Student: The target is the AGAP009078-PA-like protein from Anopheles, possibly just one domain of it.

Target sequence: MANARQSTLLIYRQQDKVQQVQDQLFEVAIKYVGKGHVIFFTLERFERFTESALAQFSDMFKNIIFYYVQSIDKLMEKLVDLQRWENCIPAMIIVDSLDSMTITGDCQSSEHALVMAYLADTAKILSAKLKSVCKCIAAVSDVAYNDFPVELYVKECYVLNAEKLSGFSDIMHVLAEMTYQQ

Starting minibinder: SRKEELMFKMLVLIINIMHIINIFMFDVEHNAGDDEKIKEFKEEFEEMFNETMEDLEEAIKEYEEV

The predicted pose of the binder on its target:
């Protein structure tokens, strides 16, 4: 059972901020490895690692699991699979480029809303197993965000505009608002 | 330098290969006994591993030419 402000954060960003937001999400992931595993969904293997990531390579390798997923159907399949895990329960799930994943239907915003619902359900199930909040973050383009129903955002997740971020610490501040309620 | 850039590229590719192996081992551990899922994971692993190995081989050849 999730609280009213949920354990999910949606970040929207302009296309020229994709790399910057990915780097910030990677820094967030590294900060969360002390709380458990982080599952990081991205499209393809990384072409570069930041100096910070390389300096913390051991923590990255041991505690962040990267899944390379190109379609929303595959992403949802992996989220359902995560719900069945009994060991190595993640404390965090990240989807860094939801808007870049291929869809099966005609409506991207409907598929994105469905993923956000799957993330919320997955977070609820995993949080109960952790007895702590499993925190979820998804990133989309500002174009994709503009198609989302606003009423769902208010009820389902925290929302951040990447243009207002000065660094990953702003993301960490929102994540600290997320608390587990039995 | 170009040689230093290629060395960093090779390092990144090696790190990605390590993650691809880690993903496969992690998926197999969590799905032990589900032969259909393990077959799917093997196919995904082989695709990613072979692509990344090809890129590493290209980077090594390019490094040797500098």
């Amino acid at each position: 059972m999730a609280n009213a402000r949920q354990s999910t954060l949606l970040i929207y960003r302009q296309q020229d901020k994709v790399q910057q937001v990915q780097d910030q999400l990677f820094e967030v992931a590294i900060k969360y490895v002390g709380k458990g595993h982080v599952i990081f969904f991205t499209l393809e293997r990384f072409e570069r690692f930041t100096e910070s990531a390389l300096a913390q390579f051991s923590d990255m390798f041991k505690n962040i699991i990267f899944y390379y997923v190109q379609s929303i159907d595959k992403l949802m399949e992996k989220l359902v699979d995560l719900q069945r895990w009994e060991n190595c329960i993640p404390a965090m799930i990240i989807v860094d480029s939801l808007d870049s994943m291929t869809i099966t239907g005609d409506c991207q915003s409907s598929e994105h809303a469905l993923v956000m619902a799957y993330l919320a359900d997955t977070a609820k199930i995993l949080s109960a197993k952790l007895k702590s909040v499993c925190k979820c973050i998804a990133a989309v383009s500002d174009v994709a965000y503009n198609d989302f129903p606003v009423e769902l955002y208010v009820k389902e997740c925290y929302v951040l505009n990447a243009e207002k971020l000065s660094g990953f610490s702003d993301i960490m501040h929102v994540l600290a608002e997320m608390t587990y309620q039995q | 330098s170009r040689k230093e850039e290629l060395m960093f590229k090779m390092l990144v590719l090696i790190i990605n290969i390590m993650h691809i192996i880690n993903i496969f081992m992690f998926d197999v551990e969590h799905n032990a006994g589900d032969d259909e899922k393990i077959k799917e994971f093997k196919e995904e692993f082989e695709e990613m591993f072979n692509e990344t190995m090809e890129d590493l081989e290209e980077a090594i050849k390019e490094y040797e030419e500098v």

The structures and binding effects here are all computed estimates, untested by experiment.

Say we engineer I23M into the binder. Gain, loss, or no real change?

Tutor: A large predicted gain, so it becomes the running best. In the binder's first helix, Ile23 lies against the target's strand residues Phe66, Tyr67 and Tyr68. Met23 keeps only the tyrosines, so its flexible, unbranched chain may simply fit more comfortably.

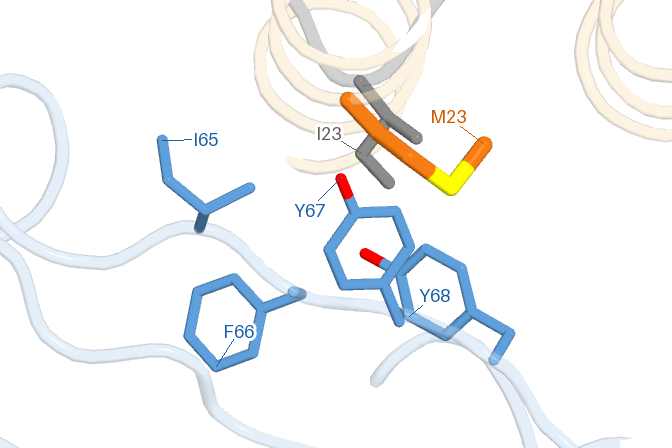
I23M near the target's Phe66, Tyr67 and Tyr68, with the old side chain gray, the new one orange and target residues blue. In every panel, a dashed line is a polar contact in that particular model; only those that persist from model to model count as bonds in the text.

Student: Does M48I give the target a stronger partner than the running best?

Tutor: An equivalent one, by prediction, so we keep Met48. From the second helix, either side chain touches the target's Tyr68, which apparently accepts both hydrophobic shapes.

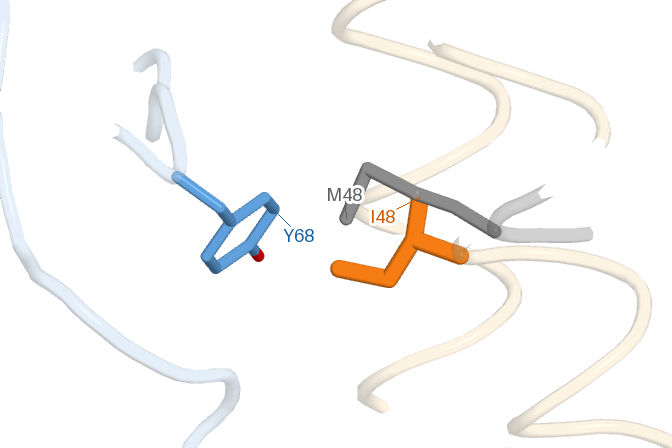
M48I beside the target's Tyr68.

Student: In the model, does H19I tighten or loosen the complex?

Tutor: It loosens it. The binder's His19, in the first helix, meets the target's Met60, Phe61 and Phe66. Isoleucine trades Met60 for Phe46 and Tyr68, while the binder's Asn22 and Phe26 lose contacts. Its branched shape may fit awkwardly despite the hydrophobic surroundings.

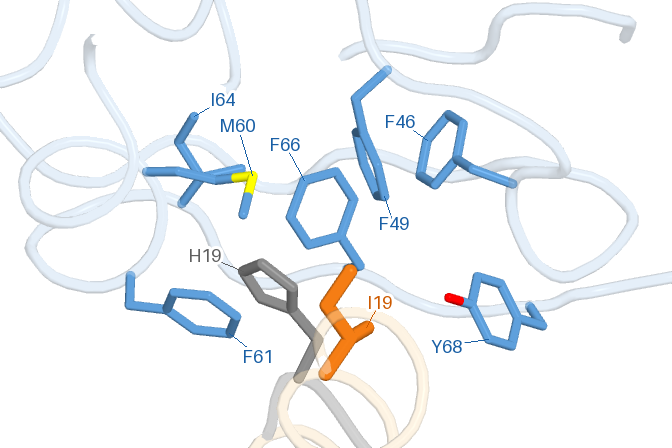
H19I among the target's Phe46, Met60, Phe61, Phe66 and Tyr68.

Student: Suppose we make T52S. Gain or loss?

Tutor: No real predicted change, so Thr52 stays. Serine preserves the second helix's hydrogen bond to the target's Arg45 but loses threonine's packing against it. The methyl group seems dispensable.

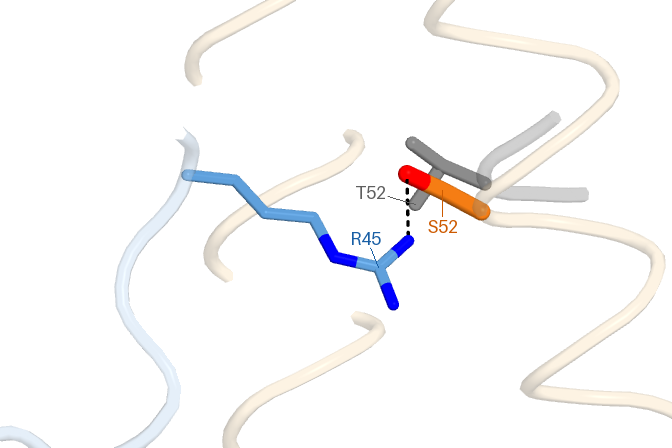
T52S beside the target's Arg45.

Student: Would H19I together with H30Q make a stronger partner?

Tutor: A weaker one, the model says. Ile19 again loses the target's Met60, this time reaching Phe49. Late in the first helix, His30 touches the target's Trp85 and hydrogen-bonds to the backbone of Asn87; glutamine retains only Trp85. Since H19I is unfavorable alone, glutamine's share is unclear.

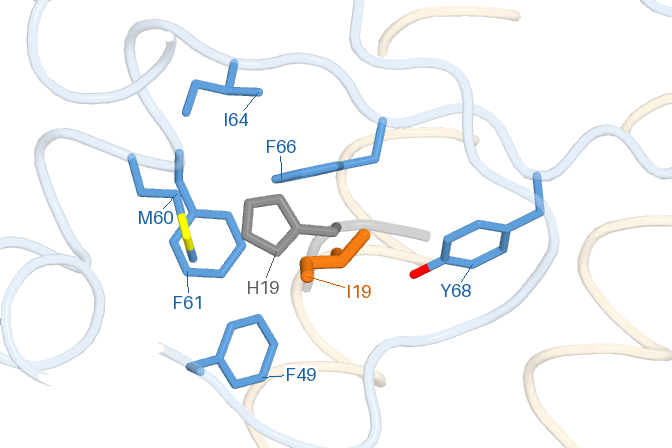
H19I near the target's Phe49, Met60, Phe61 and Phe66.

Student: Does K37I tighten or loosen the modelled complex?

Tutor: It loosens it. Lys37, in the binder's second helix, forms a salt bridge with the target's Asp81, close to the like-charged Arg84. Isoleucine gives up the bridge and only grazes Arg84. The attraction probably matters more than the repulsion.

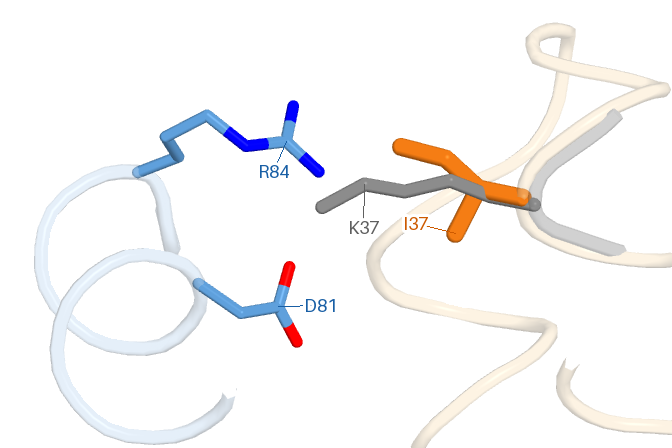
K37I near the target's Asp81 and Arg84.

Student: Say we introduce V12L and L13V in the first helix. Gain or loss?

Tutor: A large predicted loss. Val12 nestles against the target's loop residues Glu47, Arg48 and Phe49, whereas leucine holds only Phe49. Position 13 loses its faint touch with the target's Arg45. Leucine may be too long, or the new valine may weaken the helix; the pair doesn't separate these possibilities.

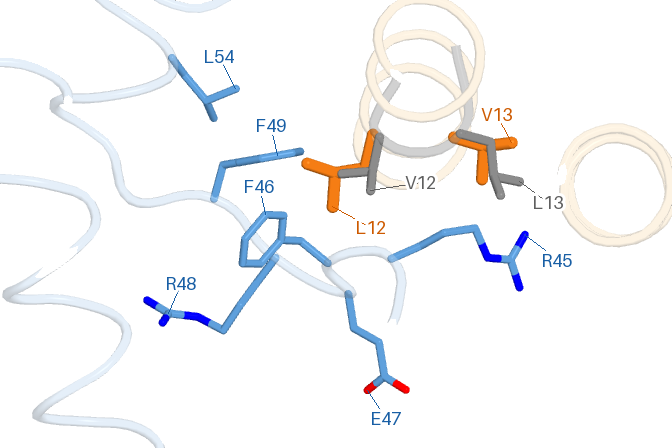
V12L and L13V by the target's Arg45, Glu47, Arg48 and Phe49.

Student: Does the target get a stronger partner with D27Q and K37R?

Tutor: A much weaker one, by prediction. Asp27, in the first helix, rests against and hydrogen-bonds to the target's Tyr67, and forms a salt bridge with Lys78. Neutral glutamine keeps Tyr67 but loses the bridge, though the binder's Glu44 picks one up with Lys78. Arg37 preserves lysine's charge contacts. That makes Asp27's lost charge a suspect, but neither mutation is isolated.

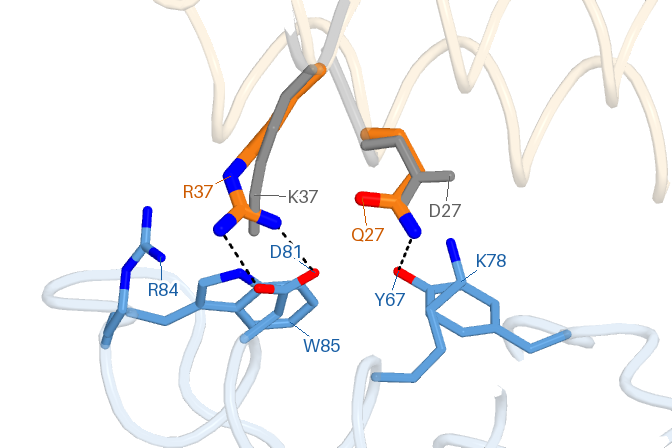
D27Q and K37R near the target's Tyr67, Lys78, Asp81 and Arg84.

Student: Is the modelled complex tighter or looser with D27P?

Tutor: Far looser, and the binder can't be placed reliably. Proline cannot reproduce aspartate's hydrogen bond to the target's Tyr67 or its bridge to Lys78, and probably distorts the helix too.

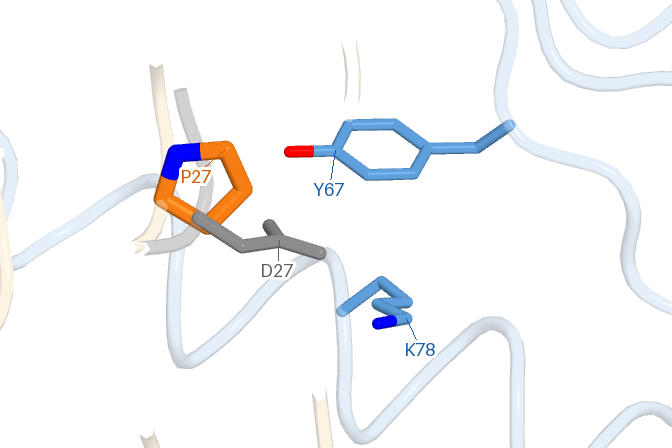
D27P near the target's Tyr67 and Lys78.

Student: Suppose we make H19A. Gain, loss, or no real change?

Tutor: A predicted gain, and we carry it forward. Of histidine's partners on the target, alanine keeps Phe66 and gives up Met60 and Phe61. With isoleucine faring worse here, I infer that space is tight and a small, helix-friendly residue suits it.

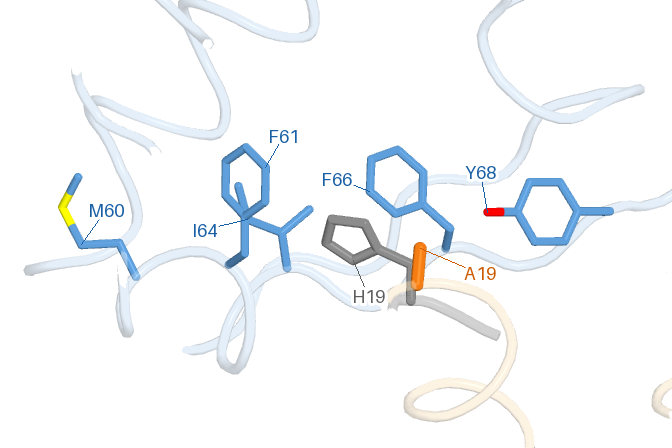
H19A near the target's Met60, Phe61 and Phe66.

Student: Would L13F with M23R make a stronger partner than this running best?

Tutor: A far weaker one is predicted, with no dependable binding arrangement. Leu13 only brushes the target's Arg45, while Met23 lies against Tyr67 and Tyr68. Burying arginine's charge there could be costly, but the bulky Phe13 may also contribute.

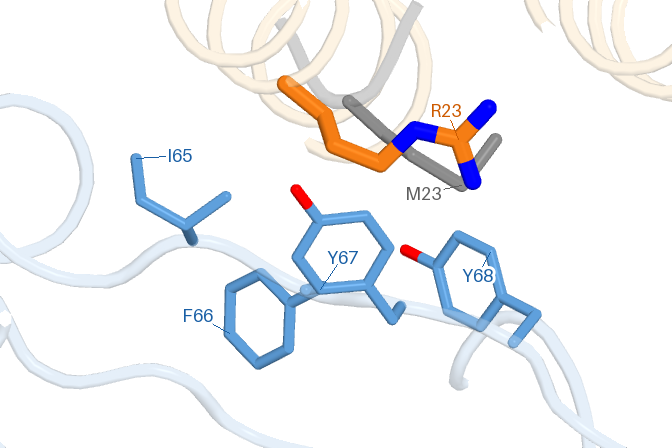
M23R near the target's Phe66, Tyr67 and Tyr68.

Student: In the model, does M23F tighten or loosen things?

Tutor: It loosens them. Phenylalanine keeps both target tyrosines and adds Phe66, while the binder's Phe26 loses the target's His37. Isoleucine also reaches Phe66 and also trails methionine, suggesting that flexibility counts for more here than added contact.

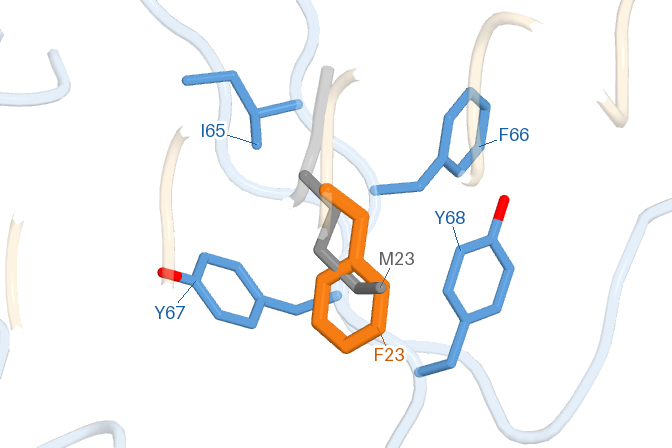
M23F against the target's Phe66, Tyr67 and Tyr68.

Student: Say we put F49Y into the binder. Gain or loss?

Tutor: No real predicted change, so we leave it out. Neither ring at this second-helix position stays in contact with the target, so the added hydroxyl presumably has little to offer.

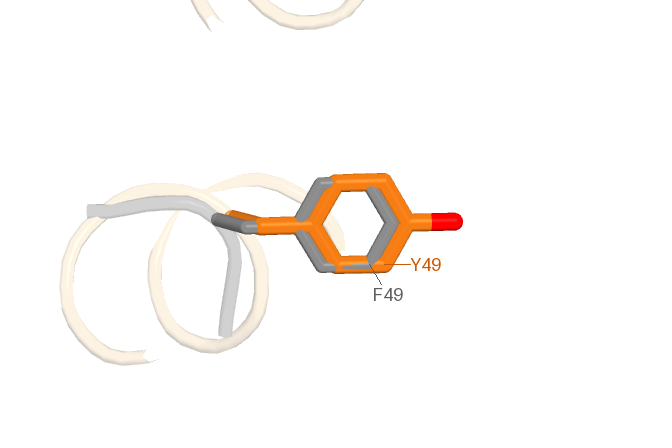
F49Y, with no target residue close enough to draw.

Student: Do I21V and A32P together make a stronger partner?

Tutor: Yes, by prediction, and both join the running best. Position 21, in the first helix, and position 32, in the connecting loop, have no steady target contact before or after. Elsewhere, the binder's Phe26 gains the target's Ile39, and His30 gains Cys88. Proline might stiffen the loop, but the contacts don't reveal which mutation helps.

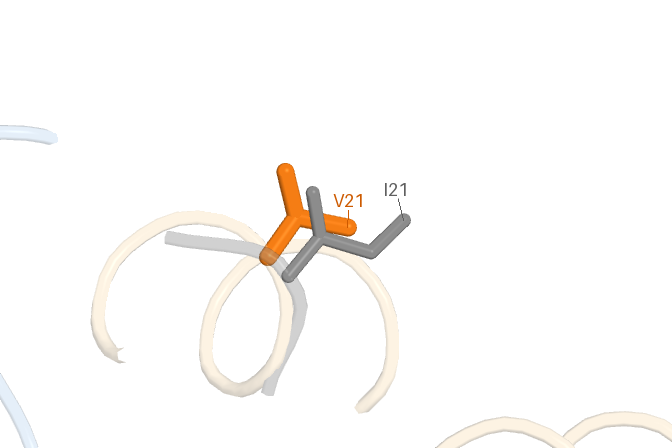
I21V, with no target residue close enough to draw.

Student: Does N22F tighten or loosen the modelled complex?

Tutor: It loosens it greatly, leaving the binder's position uncertain. Asn22, in the first helix, sits against the target's Lys62. A large nonpolar ring may not fit that spot.

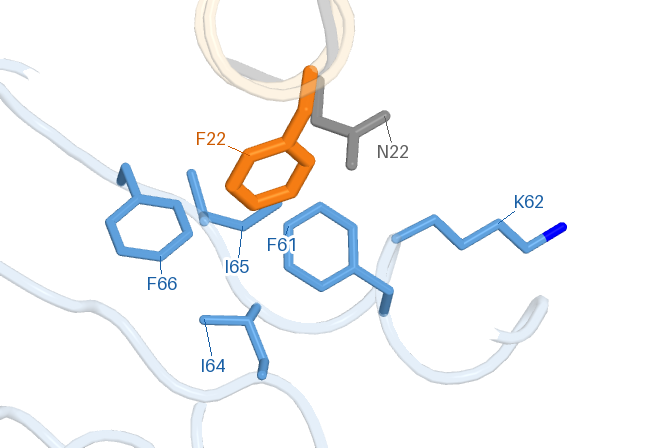
N22F, laid onto the earlier design's pose, near the target's Phe61, Lys62 and Phe66.

Student: Which design comes out best overall?

Tutor: The one carrying H19A, I21V, I23M and A32P. It is predicted to bind far better than the start, with a confidently modelled interface.

Its sequence: SRKEELMFKMLVLIINIMAIVNMFMFDVEHNPGDDEKIKEFKEEFEEMFNETMEDLEEAIKEYEEV

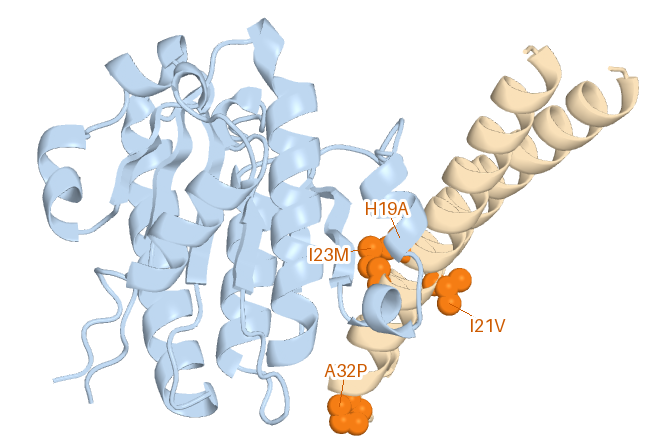
The whole final complex, with the target pale blue, the binder pale orange and side chains that differ from the start as orange spheres.

Student: So what does this target want from a binder?

Tutor: The predictions favor a largely hydrophobic first helix fitted to the target's aromatic surface. The binder's Val12, Ile15 and Met18 cover the patch around the target's Phe49 and Phe57, while Phe26 and His30 meet its Trp85 and Cys88, though none of these is varied alone. The clearest preferences are a small residue at 19, facing the target's Phe66, and flexible methionine at 23, against its Tyr67 and Tyr68.

Around that core, they favor keeping Asn22 by the target's Lys62, an acid at 27 for its Lys78, and a positive charge at 37 for its Asp81. The binder's Asn16 and Asp55 also engage the target's Arg45. Positions 48, 49 and 52 tolerate the conservative swaps tried, and valine at 21 with proline at 32 helps as a pair.

The predictions disfavor isoleucine at 19 or 37, phenylalanine at 22 or 23, and proline at 27, along with the pairs V12L with L13V, D27Q with K37R, and L13F with M23R. On this surface, a side chain's fit appears to matter more than how much it touches.